# Substitutions in a nanobody against a probable glycine cleavage system H protein

The target is a probable glycine cleavage system H protein: MADNSEVRDDLRYTVNDEWAKAEGGNVRVGITDHAQEQLTDIVFVELPKAGTKVRQGEVIGQVESVKTVAAINAPVSGEIVQVNEELEDAPQKFNESPYGEGWLAVIKMDDPSEYDGLLDADGYRKKLSE

The starting nanobody, numbered sequentially rather than by an antibody scheme: EVQLVESGGGLVQPGGSLRLSCAASGFTFSSYSMSWVRQAPGKGLEWIGRIGIFGYTKYNPSLKSLVTISRDNSKNTLYLQMNSLRAEDTATYYCARVRRGSPPERRNTPEALDYWGQGTTVTVSS

Co-folded model of the target and the binder:
């Protein structure tokens, strides 16, 4: 349960190990350092389609590792406006740079209050210790 | 048993448009990436593009301005919309299922495809 994975103070988090970063009216989404450690080597990603409307908690992507398959859920409702197409050829970016190059999608938020309701870093650290 | 049945082929004039359909059965369509491939008379297979389970599309760069791939999971149907057709687009068009676990470098090739339809023929001629 407790681990040494990195948790960044400038992000918000879901209970499903996604991170979210507000960028104006948009939210960038990826999987946490904890998630990539638990998955081990990620070998494939099912990317979302730009233009897709999503609701908070909806599955928007899927990663396949050597060990298992895991869903990536939308942290907020909105429209996917950008997708990280580099993951098509380089899914290991989730492992190597989960908070940098390893982002999945950018969502234009429908409701900014959903972002404010996500876990902050301390809340996520508490979730990881449980 | 996995079955893929293409339809919508036929004769079309240059500059015209055509939508091909592929009816899928015998597997969970929504859980598989799907591809379109074509073969012009006397030529090898040419990969057109792929659509993922969440709708992400990847196209052959030489064709991406001419084609749009879509899917309707509620109807188990894959589509290929082709526009501004030219004589060189005359070919047999195949719907195919992408094998799970295919590495990224093979996913955009015919070698990643485990089940194929019988094909539908498109002829672009005046």

Every structure and outcome here is a model's prediction, not an experimental result.

## Round 1: R107L

The binder's R107, in CDR3, rests against target F44 and becomes leucine. With R107L, the binder is expected to bind far less tightly than the starting design, which remains the incumbent. The variant cannot be placed reliably on the target. Leucine normally suits an aromatic neighbor, so arginine's reach or charge probably matters here.

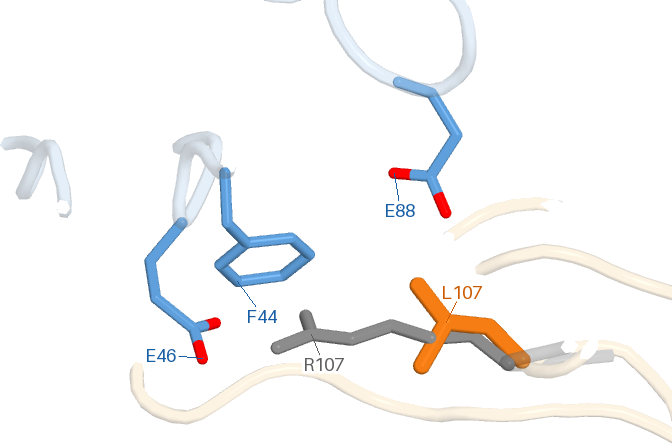
R107L near target F44, E46 and E88, with the old side chain gray, the new one orange and target residues blue. Throughout, dashed lines are the polar contacts of just the one model drawn; the discussion ignores those that don't recur across predictions.

## Round 2: R50E and F54M

In the binder's CDR2, R50 forms a salt bridge with target E88, while F54 lies against target E46 and the V59 to Q62 stretch. The predicted effect of replacing both is strongly unfavorable. No dependable pose emerges. Glutamate could repel E88 and methionine lacks the flat ring, but their effects cannot be separated.

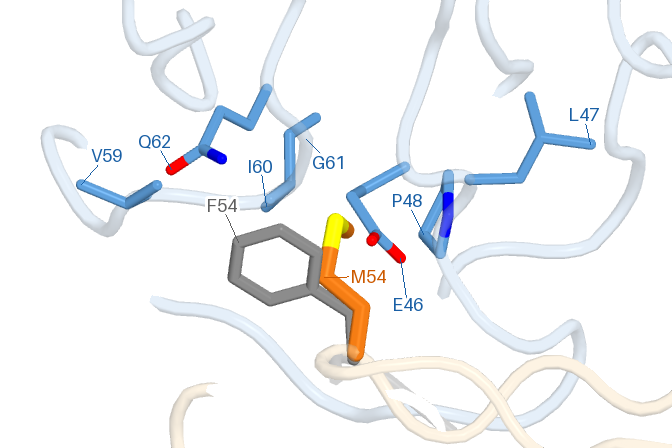
F54M beside target E46, L47, P48 and V59 to Q62.

## Round 3: F54Y, Y56G and R107M

This round alters the binder's F54 and R107 along with CDR2's Y56, which touches target L47 and E85. Modelled binding deteriorates sharply versus the incumbent. The new contacts are uncertain, though glycine removes a contacting side chain and tyrosine adds a hydroxyl that may be awkward to bury.

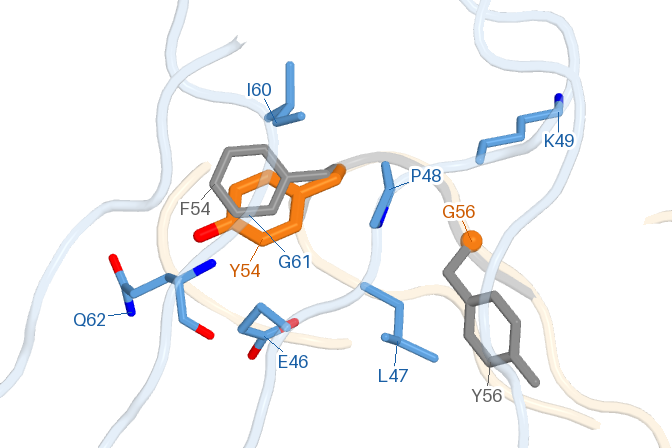
F54Y and Y56G near target E46 to K49 and I60 to Q62.

## Round 4: R50E, K58R and R107F

The binder's K58 only grazes target E88 and D89. It changes together with R50 and R107, the partners of target E88 and F44. The variant is predicted to bind less strongly than the incumbent.

It adopts a different pose, where R58 pairs with target E64, E50 sits close to that same negative charge, and F107 has no lasting contact. Repulsion and the lost F44 contact plausibly outweigh the new salt bridge.

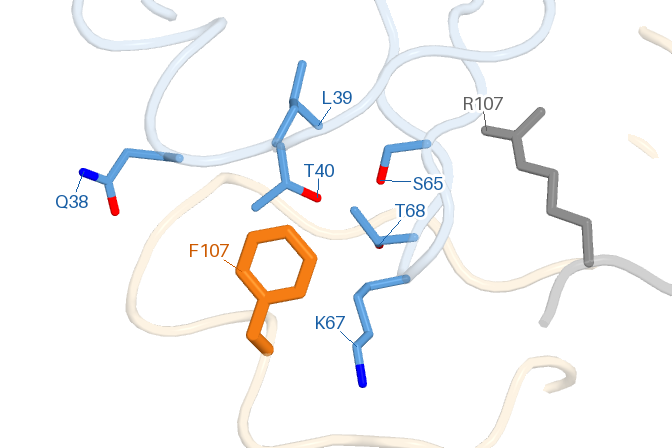
R107F with target Q38 to T40, S65, K67 and T68, the old binder overlaid on the new pose.

## Round 5: R50Y

Tyrosine replaces the binder arginine that pairs with target E88. With R50Y, expect much weaker binding. The model finds no convincing arrangement, perhaps because a rigid, bulky ring needs room while offering no positive charge in return.

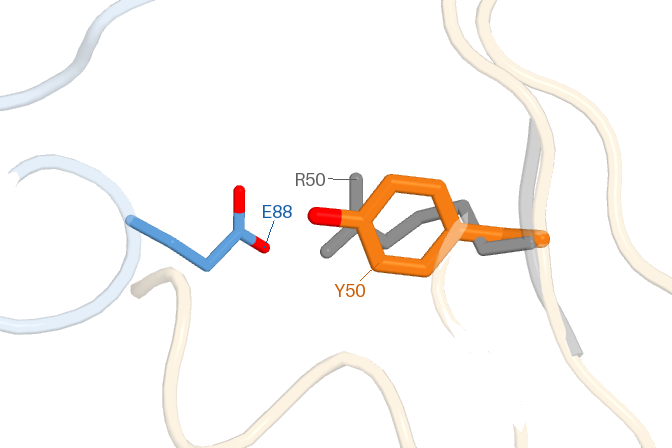
R50Y beside target E88.

## Round 6: Y56W and R107I

The binder's Y56, against target L47 and E85, gets a larger ring, and R107, against target F44, becomes a branched hydrophobe. The computed effect on binding is very unfavorable, with no trustworthy pose. Given round 1, losing R107 could be enough, so this says little about tryptophan.

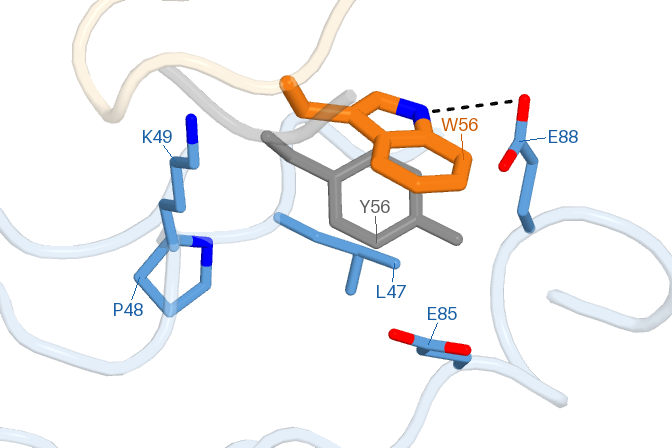
Y56W among target L47, P48, K49, E85 and E88.

## Round 7: S33R, F54Y and R107W

The binder's S33, in CDR1, hydrogen-bonds to target E46. It grows into arginine, while F54 beside that glutamate and R107 on target F44 also change. Predicted binding falls far below the incumbent's, and the placement is unresolved. Arginine near E46 sounds attractive, but the added bulk may crowd the site, and R107 is again missing.

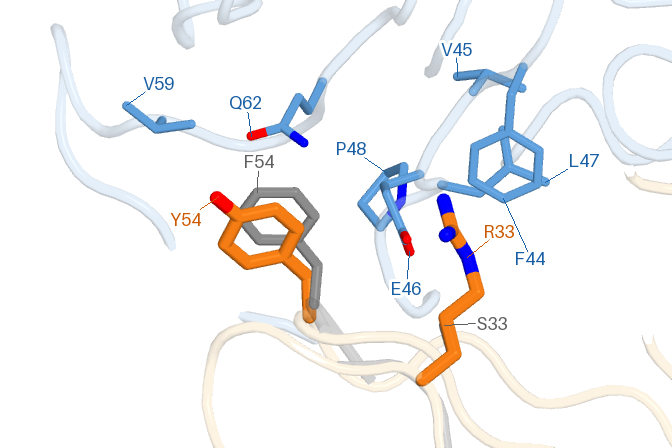
F54Y and S33R near target F44 to P48, V59 and Q62.

## Round 8: Y32H, Y56G and P104F

On the binder, CDR1's Y32 has no consistent contact, Y56 meets target L47 and E85, and CDR3's P104 touches target P91. This variant is modelled as binding much less strongly than the incumbent. Without a reliable complex, I can only suggest that stripping position 56 or removing proline's restraint on the loop is costly.

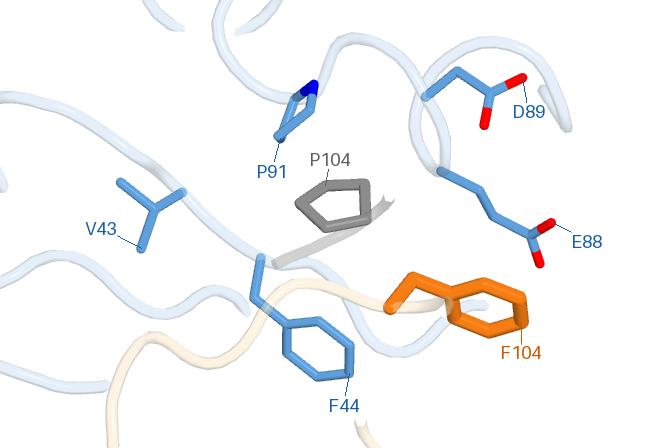
P104F near target V43, F44, E88, D89 and P91.

## Round 9: S33P, I53L and Y56R

The binder's S33 and CDR2's I53 both hydrogen-bond to target E46, the latter through a backbone bond, and I53 also leans on it. Y56 lies against target L47 and E85. With all three substitutions, the binder is expected to bind about as tightly, so the incumbent stays.

P33 loses its hydrogen bond, while L53 keeps the E46 contacts and adds target Q62. R56 lies along target L47 to K49, bonds to the P48 backbone and forms salt bridges with E85 and E88. Elsewhere, binder F54 trades target Q62 for P48, and binder R100 and P104 gain target E64 and F44, respectively. These gains may simply offset the loss at position 33.

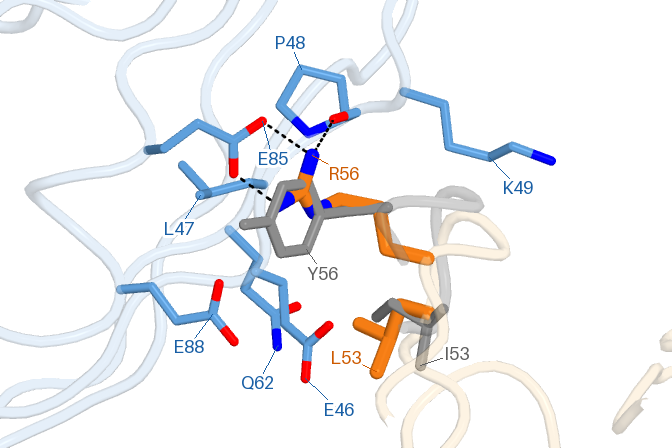
Y56R and I53L with target E46 to K49, Q62, E85 and E88.

## Round 10: R50V

The binder's R50, salt-bridged to target E88, becomes a small hydrophobic valine. The predicted effect on binding is favorable, and this variant becomes the incumbent.

V50 makes no persistent target contact, but the interface shifts. Binder S31 gains a backbone hydrogen bond with target Q62, binder I53 also reaches Q62, and binder F54 exchanges Q62 for target P48. The binder's Y56 and P104 let go of target E85 and P91. A small neutral residue probably lets the loops settle better, in a way that bulky tyrosine or acidic glutamate may not.

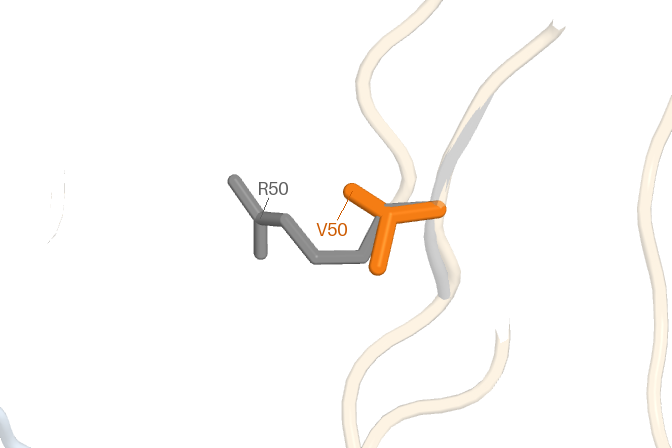
R50V, with no target residue near enough to be drawn.

## Round 11: I53K, F54L and P103L

Binder I53 now touches target E46 and Q62, and F54 covers target E46 to P48 and V59 to G61. CDR3's P103 just brushes target V43. Computed binding drops steeply versus the incumbent, with no settled pose. Disturbing two adjacent hydrophobic contacts is the likely cause, though the lost proline may contribute.

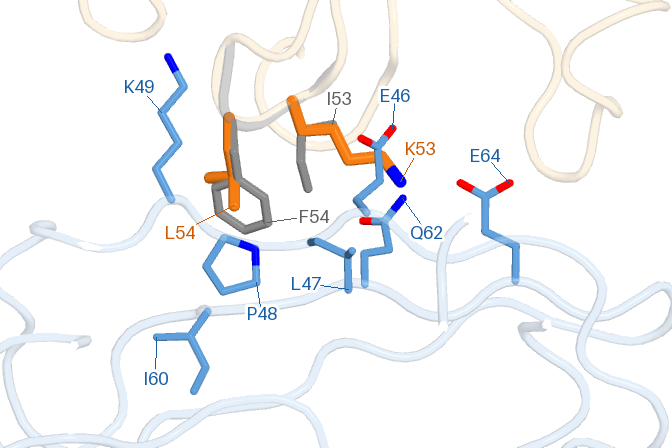
F54L and I53K near target E46 to K49, I60, Q62 and E64.

## Round 12: S31G, Y56R and R100P

In the incumbent, CDR1's S31 has its backbone bond with target Q62. Y56 touches target P48 and K49 and bonds to the P48 backbone, while CDR3's R100 rests on target E64 and V69. The variant is predicted to bind more strongly and takes over as incumbent.

R56 hydrogen-bonds to the backbones of target L47 and P48, lies against L47 and forms a salt bridge with E85. G31 only skims Q62, and P100 keeps both neighbors. R56 looks like the main contributor, since arginine can serve carbonyls and a carboxylate together, but it is not tested alone.

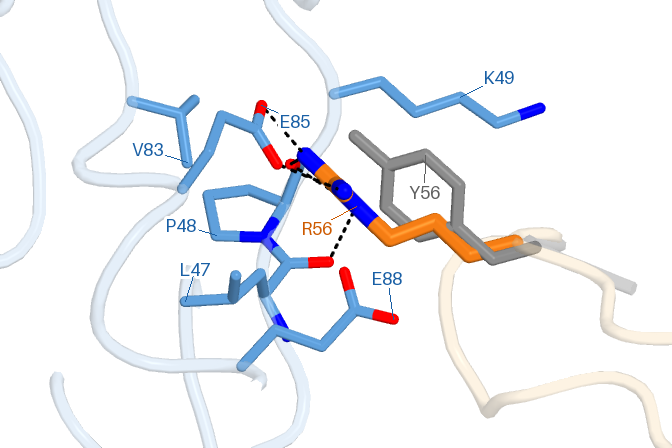
Y56R among target L47, P48, K49, V83, E85 and E88.

## Round 13: P100R and A112G

Binder P100, against target E64 and V69, reverts to arginine. A112, a CDR3 residue with no stable target contact, becomes glycine. With this pair, the binder is expected to bind more tightly, and both substitutions carry forward.

R100 touches the same residues as the proline, and G112 still has no partner, so these contacts do not explain the gain. Restored charge near E64 or a more flexible loop might.

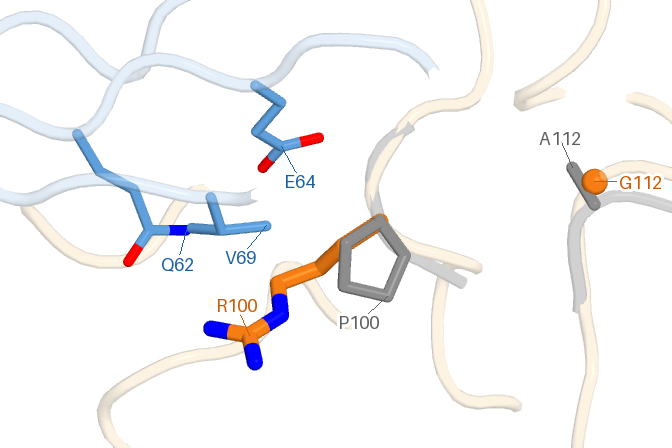
P100R and A112G with target Q62, E64 and V69.

## Round 14: I53V, F54R and R100S

The binder's I53, on target E46 and Q62, and R100, on target E64 and V69, both shrink. F54, against target E46 to P48 and V59 to G61, turns into arginine. The modelled effect on binding is heavily unfavorable, and no clear docking results. Despite nearby E46, the largely nonpolar patch under F54 probably suits a charge poorly.

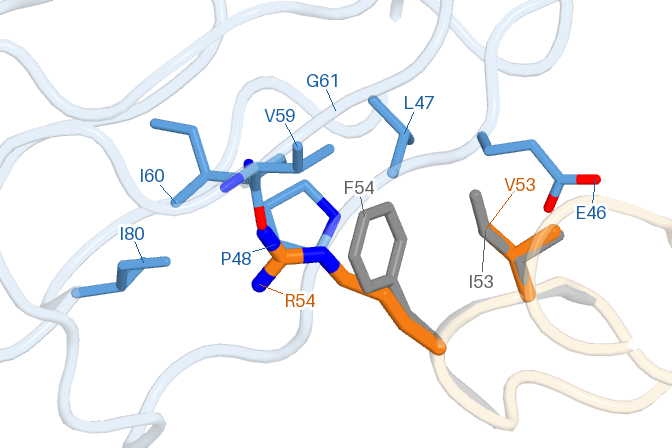
F54R and I53V near target E46 to P48, V59 to G61 and I80.

## Round 15: F54H, R56Y and R107K

Binder F54 takes a more polar ring on that same patch, and R56, bonded to target L47, P48 and E85, returns to tyrosine. R107, which now pairs with target E64 as well as touching F44, becomes lysine. Predicted binding worsens greatly, and the incumbent stays. The pose is too uncertain to assign blame, but keeping a ring at 54 and a charge at 107 is not enough in this combination.

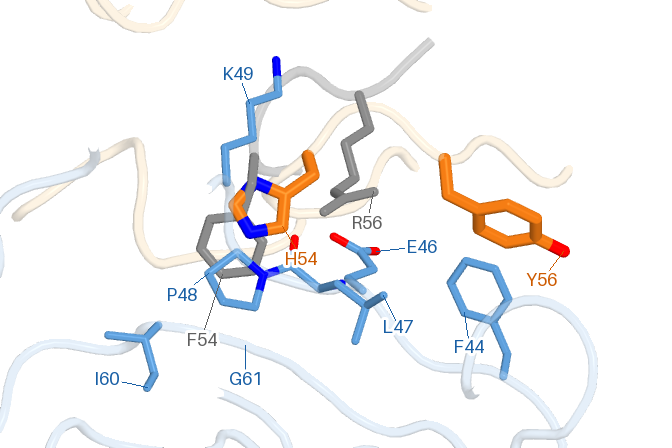
F54H and R56Y near target F44, E46 to K49, I60 and G61.

## The final design and what the target wants

The best design comes from round 13. It carries S31G, R50V, Y56R and A112G, and is predicted to bind far better than the start, with a confidently modelled interface.

Its sequence: EVQLVESGGGLVQPGGSLRLSCAASGFTFSGYSMSWVRQAPGKGLEWIGVIGIFGRTKYNPSLKSLVTISRDNSKNTLYLQMNSLRAEDTATYYCARVRRGSPPERRNTPEGLDYWGQGTTVTVSS

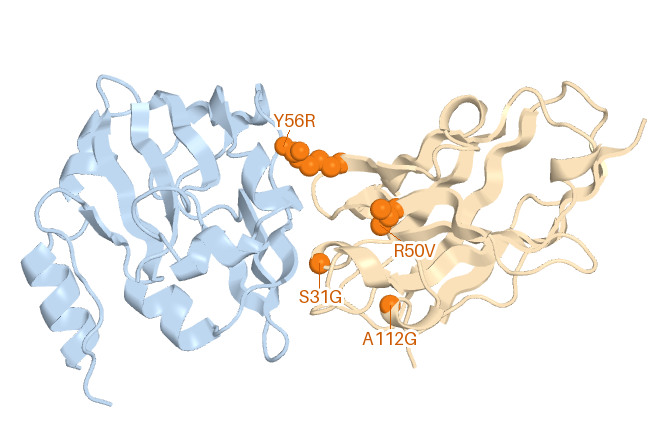
The whole final complex, with the target pale blue, the binder pale orange and side chains that differ from the start as orange spheres.

The predictions favor a hydrophobic center in the binder's CDR2. F54 covers target E46 to P48 and V59 to G61, while an aliphatic residue at 53 meets target E46 and Q62. Small CDR1 residues add hydrogen bonds, S33 with target E46 and G31 through a backbone bond with target Q62.

Around that center, they favor long, positive side chains that both lie against the target and pair with its glutamates. Binder R56 reaches E85 and the L47 and P48 backbones, K58 reaches E88, and R107 spans F44 and E64. The binder's CDR3 completes the interface with R100 on target E64 and V69, a G101 backbone bond with E64, and P104 on target F44. Binder position 50 is the exception, where a small valine does better than a salt-bridging arginine.

The clearest things to avoid are tyrosine at 50 and leucine at 107, each predicted to be very damaging alone. Every variant that replaces F54 or R107, or puts glutamate at 50 or glycine at 56, also loses predicted binding, although most of that evidence comes from combined substitutions.